Side-chain recognition between an antibody Fv and a GFA family protein

The target was a GFA family protein from cyanobacteria (Cyanophyceae), or possibly one domain of it.

Target sequence: MKKTYRGSCHCGAVRYEVDLDLSQGTLKCNCSICTKTRAWLTTVQEDAFRLLSGYADLTEYQFNTKTIHHLFCKHCGVRSFGWGEDSESGRFYAIHISCLDDVLLDDLINAPIGYVDGRQDNWKISPIAIQHL

Starting antibody Fv: VH: QITLKESGPTLVKPTQTLTLTCTFSGFSLSDKHVNVSWIRQPPGKALEWLALIRWDDIKTNNPSLKSRLTVTKDTSKNQVVLTMTNMDPVDTATYYCARNGDYDYFAYWGQGTLVTVSS VL: DIQMTQSPSSLSTSVGDRVTITCRASQGIYYVLAWYQQKPGKAPKLLIYEASKLQSGVASRFSGSGSGTDFTFTISSLQPEDVATYFCQQNSKYPFTFGQGTKLEIK

The site combined target loop residues His10 to Ala13, Gly54 and His75, strand residues Arg15, Arg50 to Ser53 and Arg91, and the helical stretch Tyr55 to Asp57. Numbering is sequential along each chain rather than by an antibody scheme. All structures and binding effects were computed, and would need confirming by experiment. Each candidate was built on the best design so far, the incumbent, and compared with it.

1. The first candidate carried heavy-chain Tyr103→Met/light-chain Glu50→Val. The tyrosine had rested against target Leu52, while the glutamate had grazed target Leu51. The pair was predicted to leave affinity about the same and was not kept. Methionine still met Leu52 and valine found no steady partner, suggesting that another nonpolar group could replace the ring.

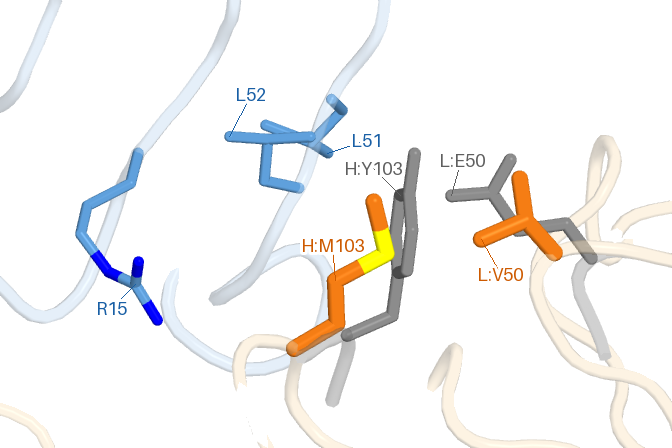
Heavy-chain Tyr103→Met/light-chain Glu50→Val, with old side chains in gray, new ones in orange, and target Arg15, Leu51 and Leu52 in blue. Only one of the repeated predictions is pictured each time, with dashes for its possible hydrogen bonds; the text follows the consensus of the predictions, so the two can differ.

2. Light-chain Ser92→Gly removed a small side chain lying against target Tyr55. With glycine present, the modelled hold stayed much the same, and the incumbent remained. Glycine only brushed target Tyr55 and Ala56, and heavy-chain Arg54 lost contact with target Ala13. The serine apparently contributed little.

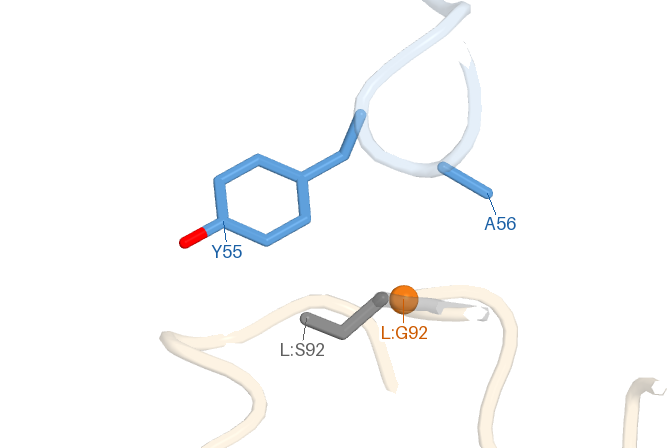
Light-chain Ser92→Gly beside target Tyr55 and Ala56.

3. Heavy-chain Tyr103→Phe/light-chain Tyr30→Glu replaced two tyrosines. The first had contacted target Leu52; the second had leaned on target Arg91 and hydrogen-bonded to it and to target Tyr93. Together they made little difference to predicted binding, and the incumbent stood. Phenylalanine kept the Leu52 contact, while glutamate formed a salt bridge with Arg91 and lay against target Tyr55, with a hydrogen bond. Gains and losses may have balanced.

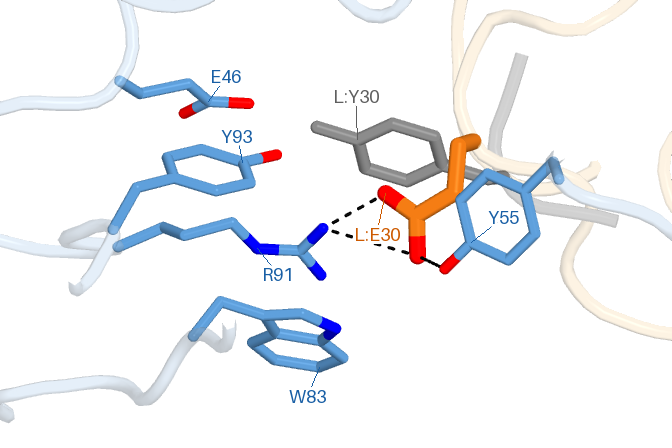
Light-chain Tyr30→Glu among target Glu46, Tyr55, Trp83, Arg91 and Tyr93.

4. Light-chain Tyr30→Glu came alone, again replacing the partner of target Arg91 and Tyr93. The expectation was stronger binding, and this candidate became the incumbent. Glutamate paired with the positive Arg91 and settled against target Tyr55, so a slimmer polar residue probably suited this spot. By comparison, heavy-chain Phe103 seemed to have offset the benefit in the preceding candidate.

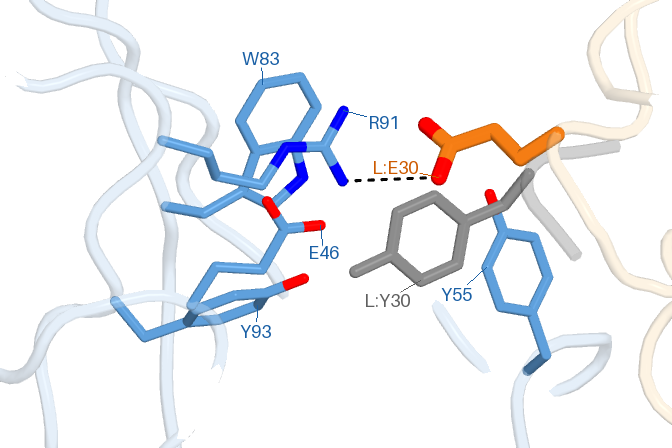
Light-chain Tyr30→Glu near target Tyr55, Arg91 and Tyr93.

5. Heavy-chain Tyr103→Arg/Asp104→His altered CDR-H3. Tyrosine had contacted target Leu52; aspartate had met target Ser53 and hydrogen-bonded to the target Gly54 backbone, near the like charge of target Asp57. The computed verdict on binding was strongly unfavorable, and the pair was dropped. No reliable bound structure emerged, so contacts could not explain the loss or assign it to either change.

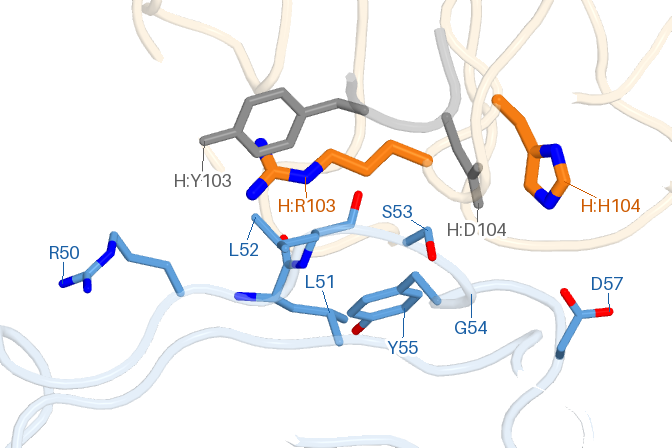
Heavy-chain Tyr103→Arg/Asp104→His laid onto the incumbent's pose, with target Arg50 to Tyr55 and Asp57.

6. Next came heavy-chain Arg54→Asn/light-chain Ser92→Ala. Arginine had hydrogen-bonded to the target Cys11 backbone and touched target Ala13, while serine had met target Tyr55. Modelling suggested enhanced recognition, and both changes were carried forward. Asparagine merely skimmed the target loop, and alanine stayed against Tyr55. Heavy-chain Asp56 and Ile58 now reached Cys11, while heavy-chain Asp104 gained a backbone-to-backbone hydrogen bond with target Leu52 and no longer lay close to target Asp57. Shortening the arginine may have let its neighbors settle, although neither change was tested alone.

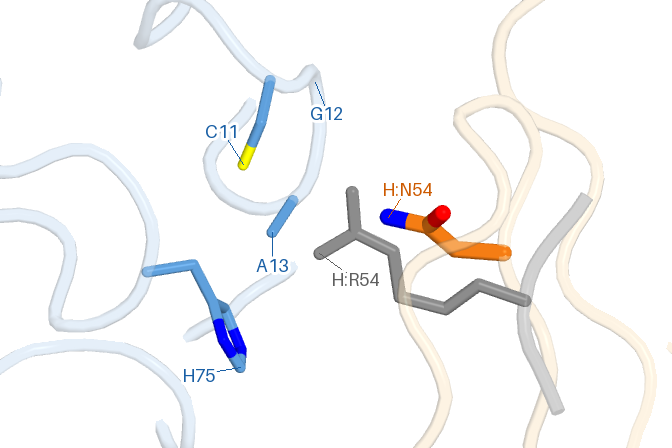
Heavy-chain Arg54→Asn beside target Cys11, Gly12, Ala13 and His75.

7. Heavy-chain Asp56→Asn/light-chain Phe96→Trp changed residues that had contacted target Cys11 and Ala56, respectively. The pair boosted predicted affinity and gave a new incumbent. Asparagine kept its contact and added a hydrogen bond to the Cys11 backbone, while tryptophan only grazed Ala56. A neutral amide, able to donate hydrogen bonds, might suit that loop better than a carboxylate, but the credit could not be divided.

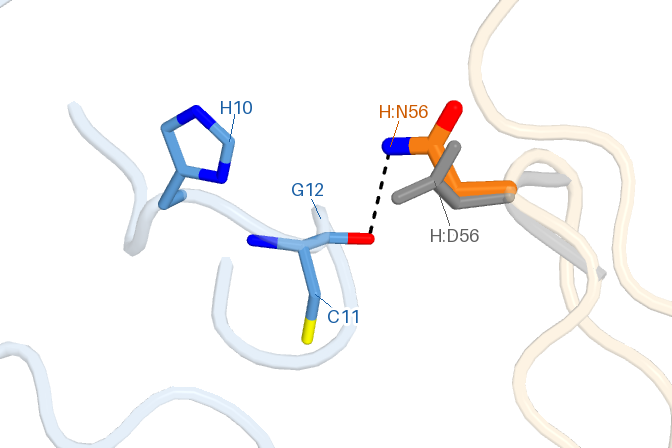
Heavy-chain Asp56→Asn beside target His10, Cys11 and Gly12.

8. Light-chain Tyr94→Val replaced a residue that had lain across target Ala56 and Asp57 and hydrogen-bonded to the latter. With valine in place, the modelled hold loosened, and the change was discarded. Only a faint contact with Ala56 survived, presumably because valine was too short to cover the helical surface.

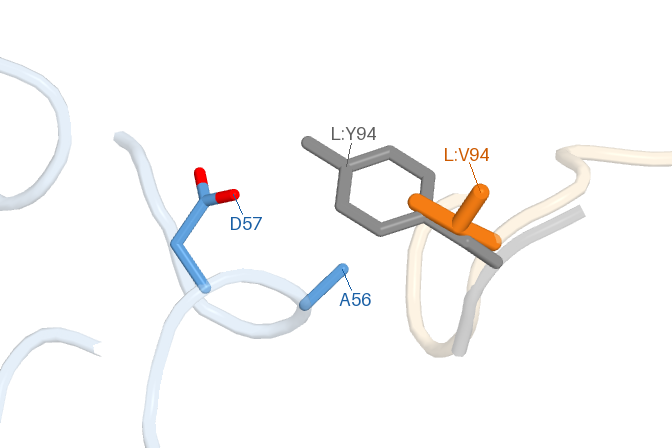
Light-chain Tyr94→Val facing target Ala56 and Asp57.

9. Heavy-chain Asn56→Gly removed the side chain that had touched target Cys11 and hydrogen-bonded to its backbone. This neither helped nor hurt predicted binding appreciably, so asparagine stayed. Glycine scarcely reached Cys11, implying that the hydrogen bond was dispensable. The seventh candidate's gain may instead have come from losing the aspartate's charge, from light-chain Trp96, or from both.

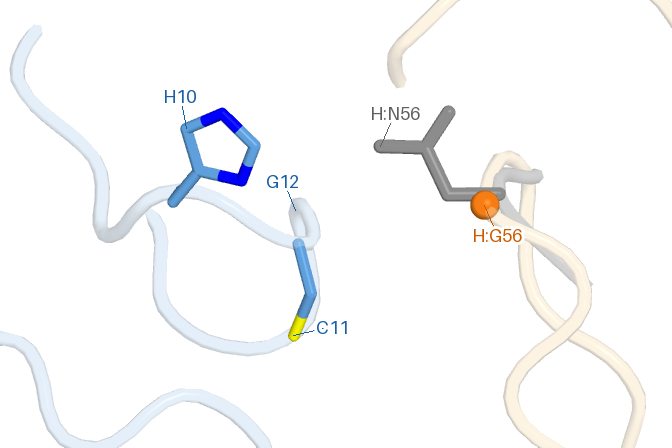
Heavy-chain Asn56→Gly near target His10, Cys11 and Gly12.

10. Light-chain Glu50→Tyr/Trp96→Met changed two residues in glancing contact with target Leu51 and Ala56, respectively. The estimate was weaker binding, and the incumbent remained. Both new contacts were similarly faint. Elsewhere, target Tyr55 lost its contact with light-chain Tyr31 and a hydrogen bond that light-chain Glu30 had by then acquired, although heavy-chain Asp104 gained one to the target Gly54 backbone. The cost may have been an indirect shift around Tyr55, arising from either change.

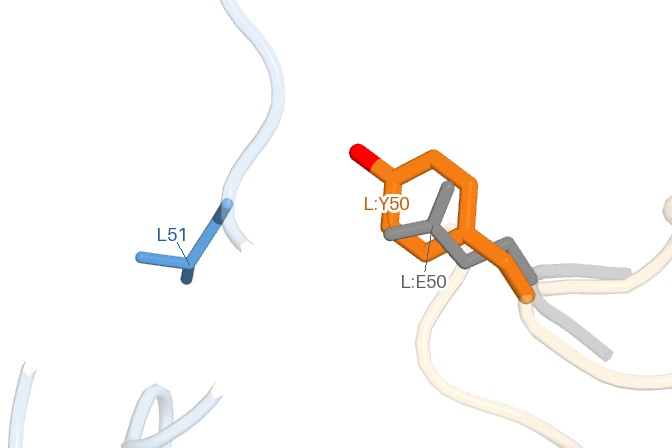
Light-chain Glu50→Tyr beside target Leu51.

11. In heavy-chain His33→Asp/Ile58→Trp, the histidine had rested on target Arg15 and the isoleucine on target Cys11 and His75. The computed effect on binding was unfavorable, and neither change was kept. Aspartate formed salt bridges with target Arg6 and Arg15, and tryptophan met target Ala13 and hydrogen-bonded to His75. Further heavy-chain bonds appeared, but light-chain Glu30 lost its salt bridge to target Arg91 and light-chain Tyr31 left target Tyr55. The heavy-chain gains possibly came at the expense of the light-chain fit.

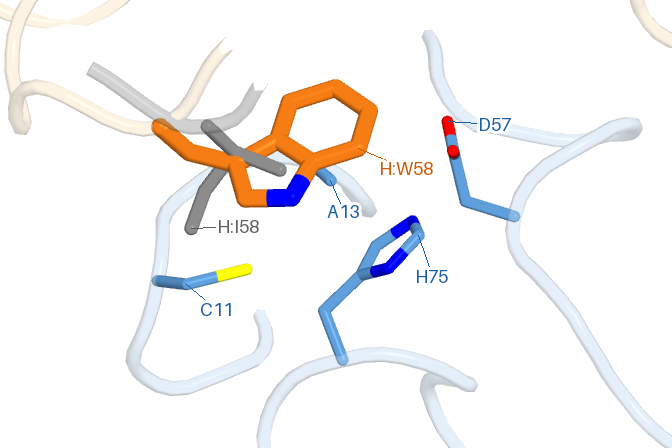
Heavy-chain Ile58→Trp among target Cys11, Ala13, Asp57 and His75.

12. Light-chain Tyr94→Phe took the hydroxyl from the residue that had covered target Ala56 and Asp57 and hydrogen-bonded to Asp57. The model indicated essentially unchanged recognition, and tyrosine was retained. Phenylalanine covered both residues without the hydrogen bond. Set beside the valine result, this suggested that the ring mattered more than its hydroxyl.

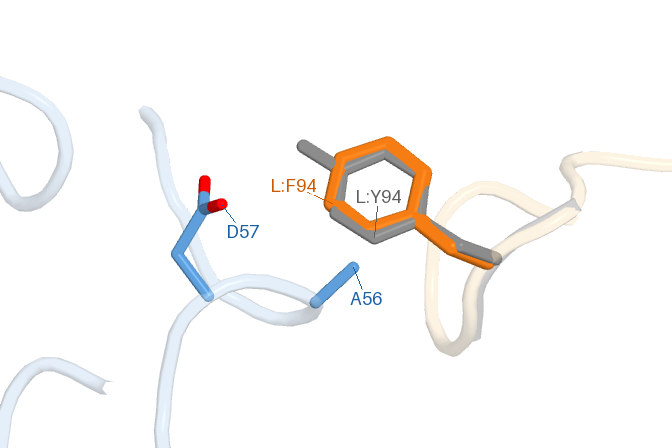
Light-chain Tyr94→Phe facing target Ala56 and Asp57.

13. Heavy-chain Asn54→Ile/Asn56→Leu exchanged two amides for hydrocarbons. The first had skimmed target Cys11 to Ala13, and the second had hydrogen-bonded to the Cys11 backbone. The pair severely compromised predicted affinity and was rejected. The complex could not be modelled with confidence, leaving the cause uncertain. Since glycine had been tolerated at heavy-chain position 56, branched nonpolar bulk in CDR-H2 seemed a likelier cause than the missing hydrogen bond.

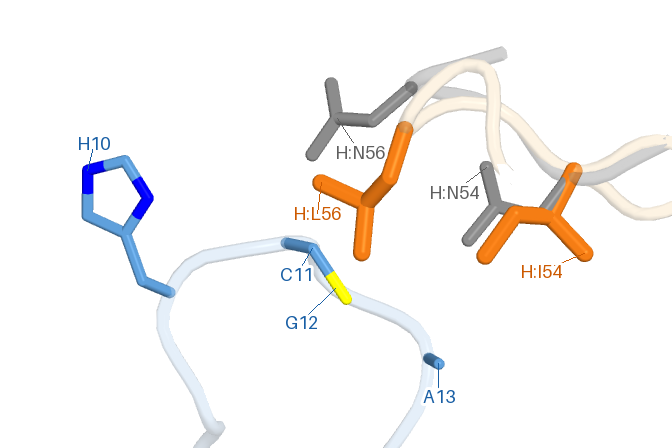
Heavy-chain Asn54→Ile/Asn56→Leu laid onto the incumbent's pose, with target His10 to Ala13.

14. Light-chain Glu30→Asn replaced the residue that had formed a salt bridge with target Arg91 and had both leaned on and hydrogen-bonded to target Tyr55. With asparagine there, the predicted hold was about as firm, and glutamate stayed. Only the Tyr55 hydrogen bond persisted. The advantage over the original tyrosine therefore probably lay less in charge than in a smaller polar group engaging Tyr55.

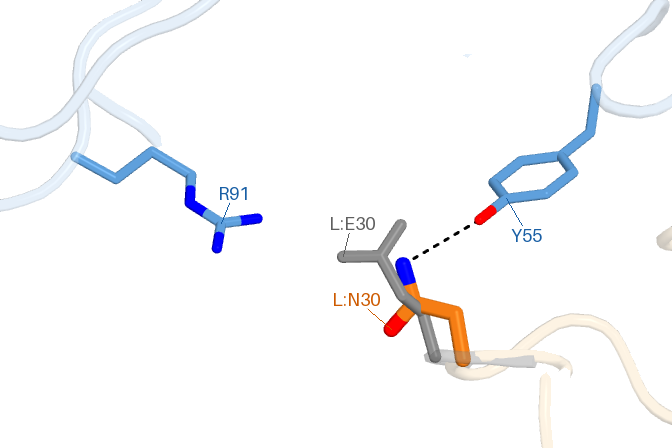
Light-chain Glu30→Asn beside target Tyr55 and Arg91.

15. Light-chain Ala92→Trp enlarged a side chain that had sat against target Tyr55. It hurt predicted binding and was not adopted. Tryptophan still contacted Tyr55, but that residue's hydrogen bond passed from light-chain Glu30 to light-chain Tyr31. The large ring probably crowded a position that had accommodated glycine, serine and alanine.

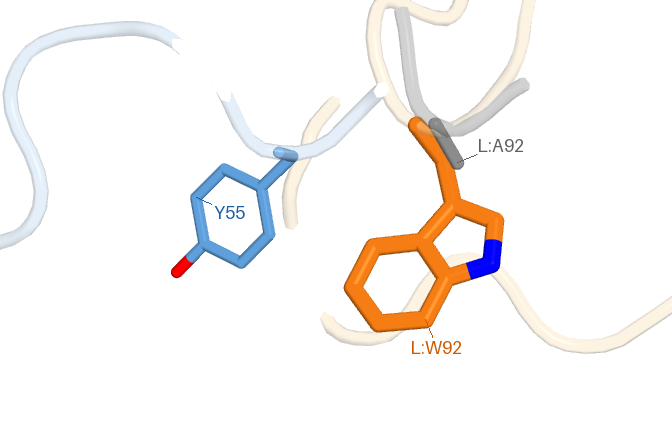
Light-chain Ala92→Trp beside target Tyr55.

The best design overall was the seventh candidate, carrying heavy-chain Arg54→Asn/Asp56→Asn and light-chain Tyr30→Glu/Ser92→Ala/Phe96→Trp. It was predicted to bind far better than the starting Fv, with moderate confidence in its modelled interface.

Final sequence: VH: QITLKESGPTLVKPTQTLTLTCTFSGFSLSDKHVNVSWIRQPPGKALEWLALINWNDIKTNNPSLKSRLTVTKDTSKNQVVLTMTNMDPVDTATYYCARNGDYDYFAYWGQGTLVTVSS VL: DIQMTQSPSSLSTSVGDRVTITCRASQGIEYVLAWYQQKPGKAPKLLIYEASKLQSGVASRFSGSGSGTDFTFTISSLQPEDVATYFCQQNAKYPWTFGQGTKLEIK

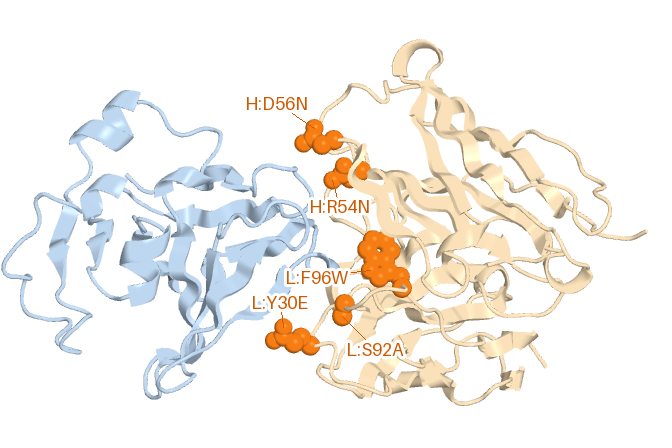
The final complex, with the target in pale blue, the Fv in pale orange, and side chains that differ from the start as orange spheres.

The predictions favored a light chain that surrounded target Tyr55 with Tyr31, Val32, a small residue at position 92 and a modest polar one at position 30, where glutamate also reached target Arg91. They favored an aromatic ring at light-chain position 94, spanning target Ala56 and Asp57. Light-chain Trp96 belonged to the best combination, though its role was never isolated.

On the heavy chain, the favored arrangement placed His33 against target Arg15, Trp55 against target Gly12, and Ile58 against target Cys11 and His75, with compact, uncharged residues at positions 54 and 56. Heavy-chain Tyr103 and Asp104 held target Leu52 and Ser53 through close contact and a backbone hydrogen bond, and methionine appeared acceptable at position 103.

The predictions argued against bulk at light-chain position 92 and a short side chain at 94. They also disfavored the pairs light-chain Tyr50/Met96 and heavy-chain Asp33/Trp58 and, most strongly, heavy-chain Arg103/His104 and Ile54/Leu56. Preserving the fit around the target's helical stretch appeared to matter more than adding salt bridges or hydrogen bonds.